Side-chain swaps in an antibody Fv against a DUF4258 protein

The starting design was an antibody Fv, a pair of heavy-chain and light-chain variable domains, and its target was a DUF4258 domain-containing protein from Methanobrevibter. Nobody measured binding here; every structure and outcome is a computer prediction.

Target sequence: MIFVRDYNIDEAREILKSQDPDNLKIIPHVEERWLERDFKINYTVDCLINKIPLSISKTYYNRFKLIYPHETKPTMDLYVIIEISDDENVSVITVYPEEKKRREHERKRR

Starting design: VH: QITLKESGPTLVKPTQTLTLTCTFSGFSLSTSAFTVSWIRQPPGKALEWLALILSAGTKRNNPSLKSRLTVTKDTSKNQVVLTMTNMDPVDTATYYCARYSLIRGSDYWGQGTLVTVSS VL: DIQMTQSPSSLSTSVGDRVTITCRASQGIDDDLAWYQQKPGKAPKLLIYEASKLQSGVASRFSGSGSGTDFTFTISSLQPEDVATYFCQQNYKTPFTFGQGTKLEIK

The predicted pose of the binder on its target:
Amino acid sequence: MIFVRDYNIDEAREILKSQDPDNLKIIPHVEERWLERDFKINYTVDCLINKIPLSISKTYYNRFKLIYPHETKPTMDLYVIIEISDDENVSVITVYPEEKKRREHERKRR
Amino acid sequence: QITLKESGPTLVKPTQTLTLTCTFSGFSLSTSAFTVSWIRQPPGKALEWLALILSAGTKRNNPSLKSRLTVTKDTSKNQVVLTMTNMDPVDTATYYCARYSLIRGSDYWGQGTLVTVSS
Amino acid sequence: DIQMTQSPSSLSTSVGDRVTITCRASQGIDDDLAWYQQKPGKAPKLLIYEASKLQSGVASRFSGSGSGTDFTFTISSLQPEDVATYFCQQNYKTPFTFGQGTKLEIK
């Protein structure tokens, strides 16, 4: 079967909870940003596996945006973009901080 | 089972170049979760971190030694190679390779190889 | 480079005693700190990662705490097999520097 399974948000959350931290893939440019201390990998992995996100949305086929509080900067959130493959493997595509004001502003416009 | 083993010369003369090979099994460098780092320990002294090489080939060397160190990898052979130029008696140490987990640090170590630098 | 200052440099105590070893970083390293045990002639063994998390297969008498710059490693009740040298290491910024070590002996 050539068909790729397209997971919904509830399925994505269950897949994340079941992940072994050692099996999460982190793509090369995210590794470089880790070395530059642009984000903390351990907190990001802990959030993905063990925490309830402030927001989760599907942005593309098997691609999800998750929002968590920033670990140390109270005015910031942590945005994590993941992709889930057909065999339920999770790749971290990007991680970046974003101001809480953006999330509050977006919520008001809804 | 995860294993790592250092191989190379145990005696090197001053000014010579040291080449050490880390051969490992039970994990791969094709995933970004793990890499291999090099650490040394002079007899009776503290551990000194030397270098690592990431899955994409990005390298980080200890800046105190950076011009002397080269790290390369061969993912298909499960090997990482450390080259250190212009060896000096102060470089006498046990050299370790270790699996480096981005989450946990150096979680599995080779047995180490003592390299003695003397004339 | 981030300096890791470990104390004491050596410690002699009795079986069953509580052991405390400290490690101080020259700048904030969040909780990116690991503790290792090294027995003579052997490679180091990871005991604690992320300041307080116990590595798989490590006895529960070992623990760690702290964040920022001040970190503590504890053995709740010293056993004869715990005679070793203990090292801290920061995993925050390369070079991933080690403390100078604490040699633990039994009286």

Residues are numbered sequentially along each chain, not by an antibody scheme. In the starting model, the Fv sat on a largely helical face of the target. Heavy-chain Tyr100 and Leu102 and light-chain Phe96 gathered around the target's Trp34, while heavy-chain Leu54 and Arg60 rested against its Leu35. Heavy-chain Ile103 lay against target Pro21, Asn42 and Val45.

Charged pairs flanked these contacts. Heavy-chain Arg104 formed a salt bridge with target Asp22, and light-chain Asp30, Asp31 and Asp32 made an acidic strip facing the target's Arg37 and Lys40. Each mutant was built from the best design so far and compared with it.

1. The interaction made by the mutant combining heavy-chain R60Y with light-chain D32E/Y92D was predicted to be far weaker than that of the start. Beforehand, heavy-chain Arg60 had leaned on target Leu35, light-chain Asp32 had paired with target Arg37 and Lys40, and light-chain Tyr92 had lain against Arg37 and hydrogen-bonded to it through its backbone. The mutant could not be placed reliably on the target, so its contacts were unknown, and no single swap could be blamed.

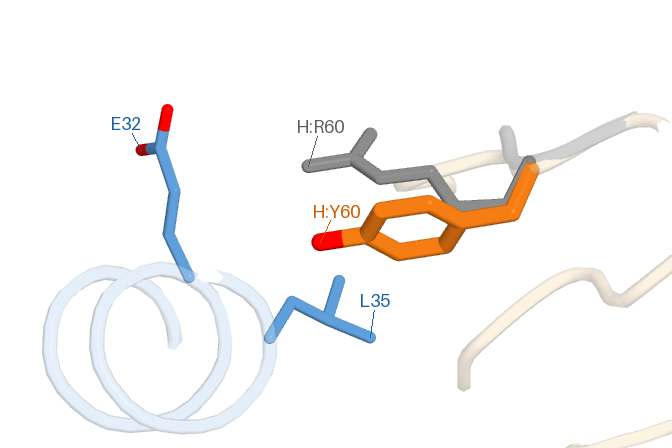
Heavy-chain R60Y laid onto the earlier design's pose, with the old side chain in gray, the new one in orange and target Glu32 and Leu35 in blue. The close-ups each come from a single predicted structure, whose polar contacts are dashed; the discussion ignores those that don't recur across predictions.

2. With heavy-chain L54W, the target was expected to be held far more weakly. Leu54, in CDR-H2, had made a hydrophobic contact with target Leu35, and with tryptophan there no dependable arrangement of the complex emerged. The indole may have been too bulky for a space that suited leucine.

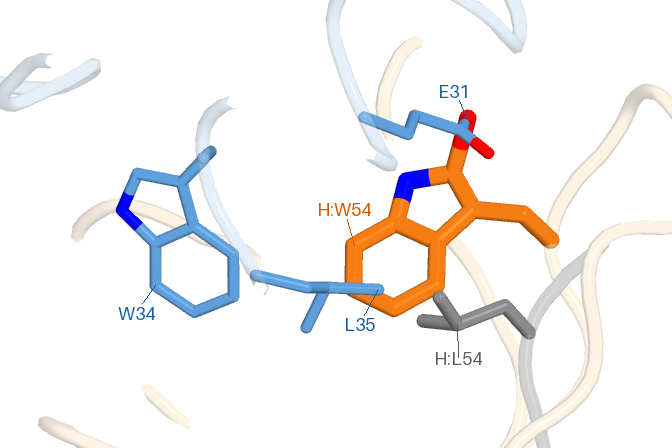
Heavy-chain L54W beside target Glu31, Trp34 and Leu35.

3. Light-chain D30N probably impaired binding, according to the prediction. Asp30, in CDR-L1, had formed a salt bridge with target Arg37, whereas asparagine only grazed target Lys40, Glu71 and Thr72. The backbone hydrogen bond from heavy-chain Ile103 to target Asn42 also disappeared. Asparagine is about the size of aspartate but neutral, which suggests that the charge mattered.

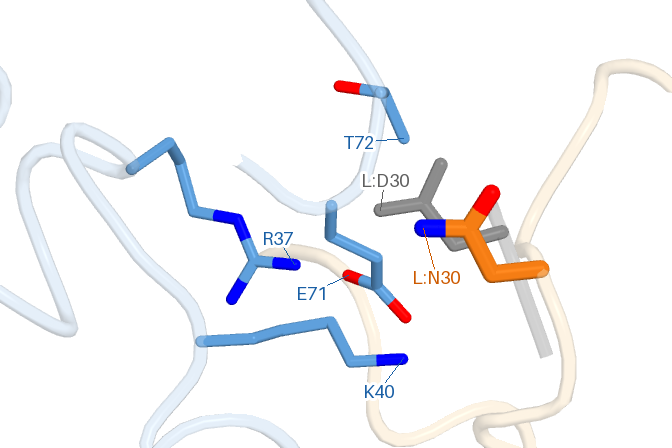
Light-chain D30N with target Arg37, Lys40, Glu71 and Thr72.

4. For heavy-chain T58H with light-chain Q55A/F96Y, computed binding was higher, and this mutant replaced the start as the best design so far. In CDR-H2, Thr58 had only brushed target Leu35, but histidine lay against target Glu32 and hydrogen-bonded to it. Light-chain position 55 had no lasting target contact before or after. Light-chain Tyr96 merely skimmed target Trp34 and Leu35, where phenylalanine had pressed on Trp34, and heavy-chain Ile103 lost touch with target Val45. The new hydrogen bond is a tempting explanation, but the swaps arrived together and none could take the credit alone.

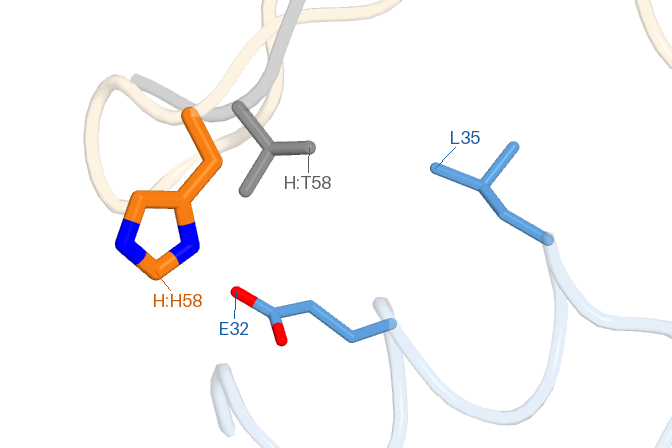
Heavy-chain T58H near target Glu32 and Leu35.

5. The modelled interaction of the light-chain Y96W mutant lost strength against the best design so far. Tryptophan at this CDR-L3 position settled against target Trp34, which tyrosine had hardly reached. Other contacts appeared too, including heavy-chain Leu102 with target Ile41 and heavy-chain Ile103 with target Val45. These gains did not explain the decline, and Tyr96 stayed.

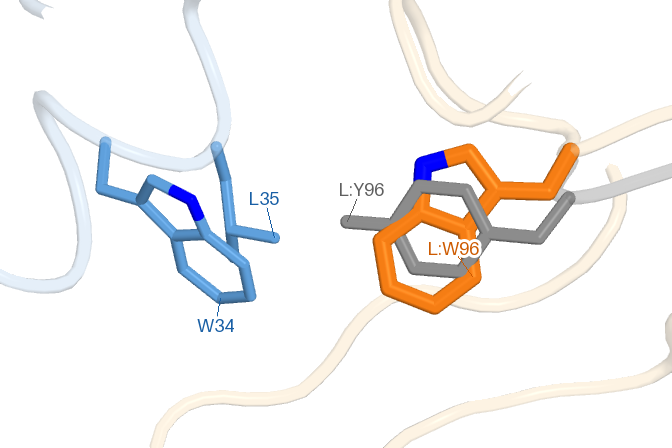
Light-chain Y96W beside target Trp34 and Leu35.

6. Had heavy-chain T31Q been adopted, the predicted hold on the target would have been weaker. Thr31, in CDR-H1, had made only glancing contact with target Lys25, while the longer glutamine hydrogen-bonded to target Asn23. Further hydrogen bonds formed to target Glu31 and Asp22, but heavy-chain Phe34 came away from target Asp22, and heavy-chain Tyr100 from target Trp34. The added polar contacts may not have repaid the lost aromatic packing.

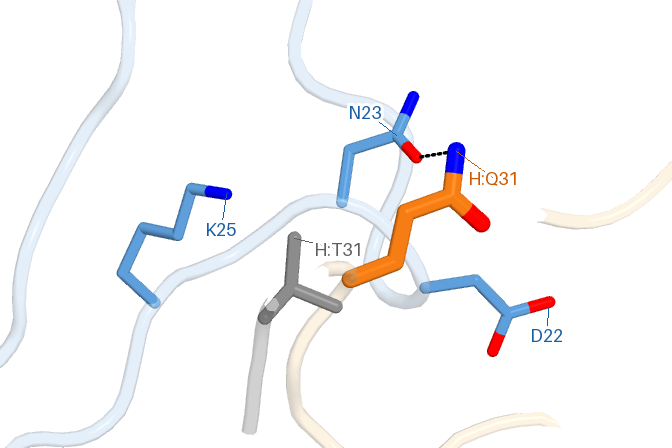
Heavy-chain T31Q with target Asp22, Asn23 and Lys25.

7. Heavy-chain R60K was predicted to impair binding. Arg60, in CDR-H2, by now both rested on target Leu35 and formed a salt bridge with target Glu36. Lysine kept the packing but missed the salt bridge. Positive charge alone was apparently not enough, perhaps because lysine lacks arginine's broad, flat tip.

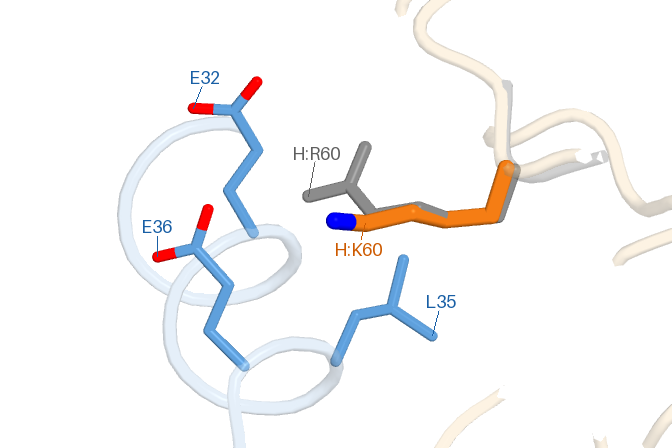
Heavy-chain R60K near target Glu32, Leu35 and Glu36.

8. For heavy-chain A33M, predicted binding to the target rose, and the swap was carried forward. Alanine at this CDR-H1 position had reached only target Asp22, whereas methionine also met target Leu24. Its long, flexible side chain plausibly covered nonpolar surface beyond a methyl group's reach. Hydrogen bonds to target Glu31 shifted as well, with heavy-chain Ser55 letting go while heavy-chain His58 and the Ala56 backbone took hold.

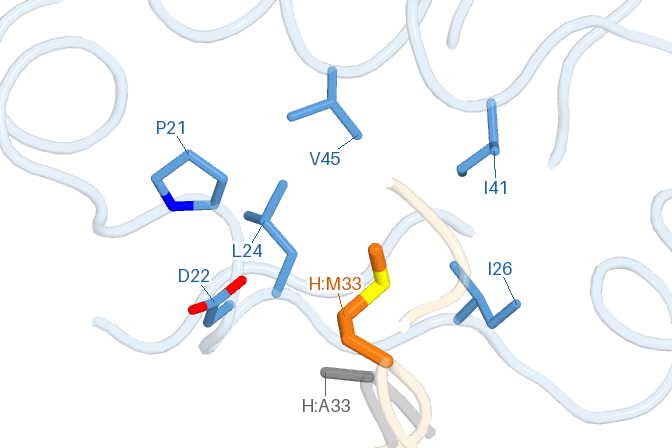
Heavy-chain A33M among target Pro21, Asp22, Leu24, Ile26, Ile41 and Val45.

9. The heavy-chain L52V mutant made a weaker computed interaction than the best design so far. Leu52, in CDR-H2, had only brushed target Leu35, and the shorter valine made no consistent contact. Nearby, heavy-chain Ser32 lost its packing and hydrogen bond with target Ile26, while heavy-chain Met33 left target Asp22 and met Ile26 and Ile41. Leucine may therefore have helped to position the neighbouring loop.

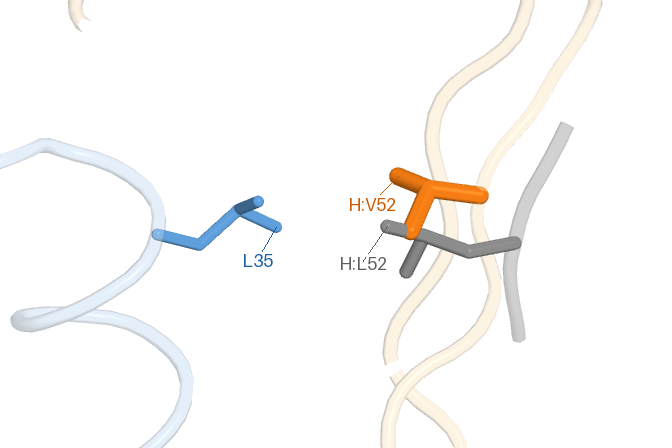
Heavy-chain L52V beside target Leu35.

10. With heavy-chain A56K, the target was expected to be held more tightly, and this became the best design so far. Ala56, in CDR-H2, had touched target Pro28 and made a backbone hydrogen bond to target Glu31, yet lysine found no stable partner. Instead, heavy-chain Met33, Leu52 and Ser55 gained packing against target Ile41, Trp34 and Pro28, respectively, while heavy-chain Ser32 released target Lys25 and Ile26. The benefit seems to have been indirect, perhaps from a change in how the loops were seated.

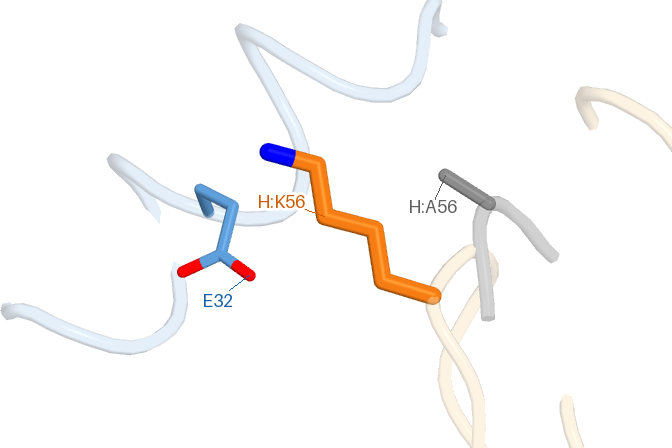
Heavy-chain A56K near target Glu32, with the old binder laid onto the new pose.

11. Heavy-chain R60Y, this time alone, probably made little difference to modelled binding and was not kept. Tyrosine preserved the contact with target Leu35 but gave up the salt bridge to target Glu36, and heavy-chain Ile103 gained packing on target Asn42. Lysine had lost the same bridge and fared worse, so a flat group over Leu35 may have mattered more than charge. The result also cast suspicion on the first mutant's light-chain swaps, although the surrounding design had since changed.

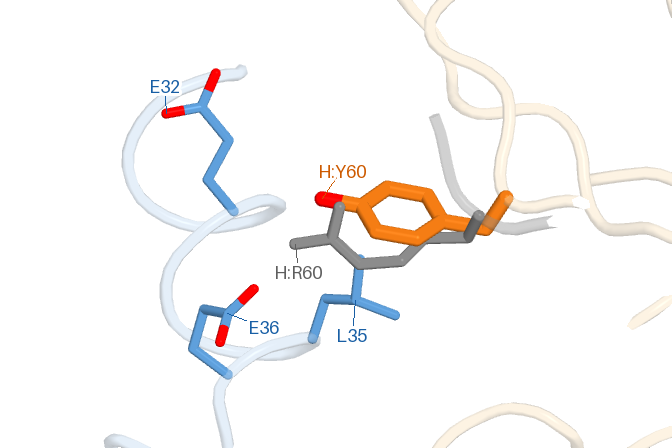
Heavy-chain R60Y with target Glu32, Leu35 and Glu36.

12. For heavy-chain V36A, computed binding held roughly steady, and valine stayed. Neither side chain engaged the target from this CDR-H1 position. Heavy-chain Ser32 and Met33 recovered some earlier contacts, while heavy-chain Ser55 left target Pro28, changes that may have roughly cancelled.

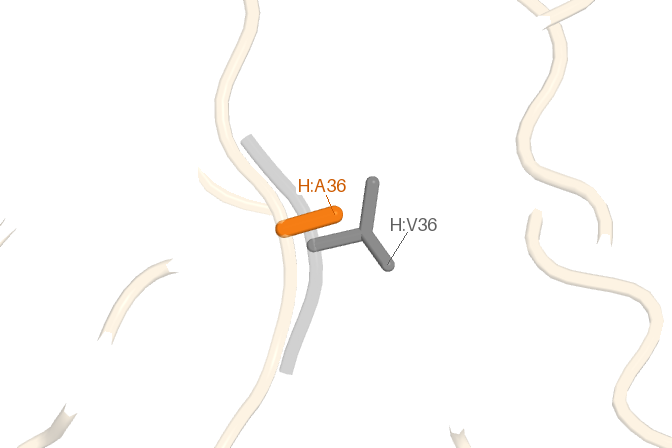
Heavy-chain V36A, with no target residue close enough to be drawn.

13. The interaction made by the heavy-chain Y100R mutant lost predicted strength against the best design so far. Tyr100, in CDR-H3, had rested against target Trp34, which arginine scarcely reached. Heavy-chain Leu52 also lost Trp34, and heavy-chain Ser55 lost contacts with target Pro28 and Glu31, although heavy-chain Ser32 regained target Lys25 and Ile26. An aromatic ring likely suited the target's indole better than a flexible, charged side chain did.

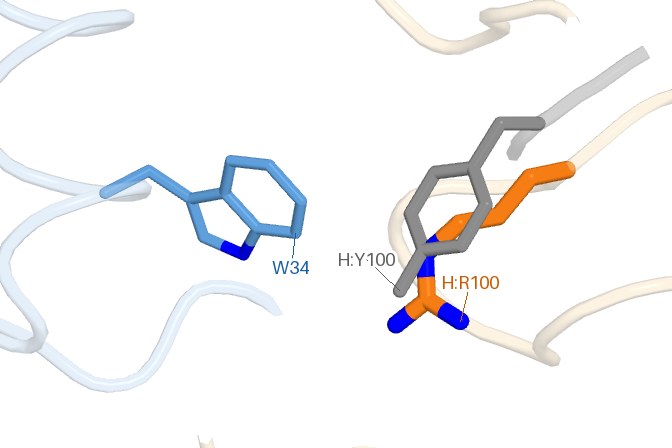
Heavy-chain Y100R beside target Trp34.

14. Had heavy-chain I103H been adopted, the modelled grip on the target would have been far weaker. Ile103, in CDR-H3, had lain against target Val45 and hydrogen-bonded through its backbone to target Asn42. Histidine instead bonded to the backbone of target Trp34 and to target Arg37, against which it also rested, and heavy-chain Leu52 lost its contact with Trp34. Such different partners suggest that the polar ring displaced the loop from its hydrophobic anchor.

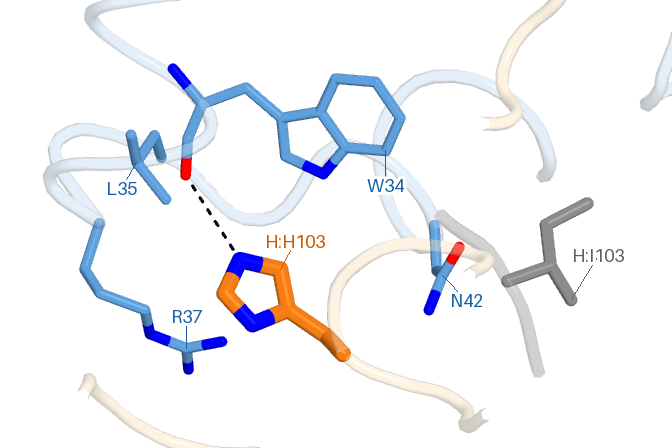
Heavy-chain I103H with target Trp34, Leu35, Arg37 and Asn42, the old binder laid onto the new pose.

15. Heavy-chain H58T/Y100R/S106D was predicted to impair binding severely. His58 had no persistent target contact by this stage, and threonine only grazed target Glu32. Arg100 lost tyrosine's contact with target Trp34, while position 106 in CDR-H3 had no steady partner either way. Heavy-chain Leu52 and Ser55 again came away from target Trp34 and Pro28. Y100R alone had done less harm, so one or both of the other swaps probably added to it, though their contacts did not show how.

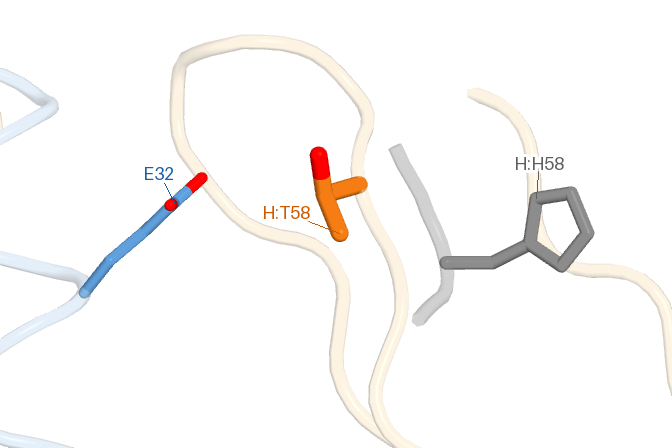
Heavy-chain H58T near target Glu32, with the old binder laid onto the new pose.

The best design overall was mutant 10, carrying heavy-chain A33M/A56K/T58H and light-chain Q55A/F96Y. It was predicted to bind far better than the start, and its interface was modelled with confidence.

Final design: VH: QITLKESGPTLVKPTQTLTLTCTFSGFSLSTSMFTVSWIRQPPGKALEWLALILSKGHKRNNPSLKSRLTVTKDTSKNQVVLTMTNMDPVDTATYYCARYSLIRGSDYWGQGTLVTVSS VL: DIQMTQSPSSLSTSVGDRVTITCRASQGIDDDLAWYQQKPGKAPKLLIYEASKLASGVASRFSGSGSGTDFTFTISSLQPEDVATYFCQQNYKTPYTFGQGTKLEIK

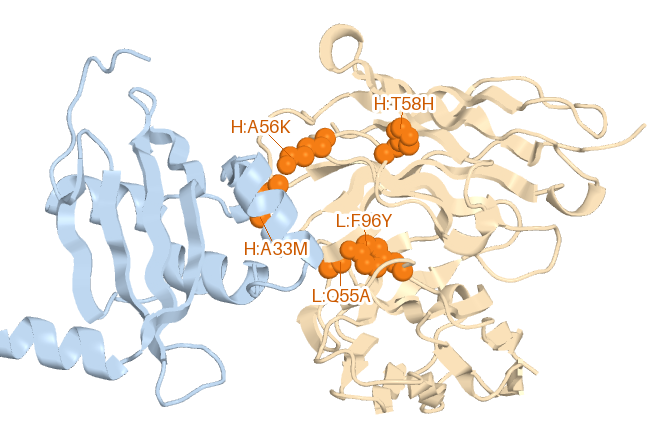
The whole final complex, with the target in pale blue, the binder in pale orange and the side chains that differ from the start as orange spheres.

The predictions favored a binder that surrounds the target's Trp34 with aromatic and aliphatic side chains, here heavy-chain Tyr100, Leu102 and Leu52. They also favored a long nonpolar residue at heavy-chain 33, reaching target Leu24 and Ile41, and isoleucine at heavy-chain 103, against target Val45. Lysine was preferred to alanine at heavy-chain 56, apparently indirectly, and either arginine or tyrosine served at heavy-chain 60, over target Leu35.

Around that core, the favored design matched the target's charges. Light-chain Asp30 and Asp32 paired with target Arg37, light-chain Asp31 and Glu50 with target Lys40, and heavy-chain Arg104 with target Asp22, though only Asp30 among these was swapped alone.

The predictions argued most strongly against tryptophan at heavy-chain 54 and histidine at heavy-chain 103 among the single swaps. They also disfavored neutralizing light-chain Asp30, tryptophan at light-chain 96, and heavy-chain glutamine at 31, valine at 52, lysine at 60 or arginine at 100. On this surface, new hydrogen bonds appeared to be a poor trade whenever they cost packing around the target's Trp34.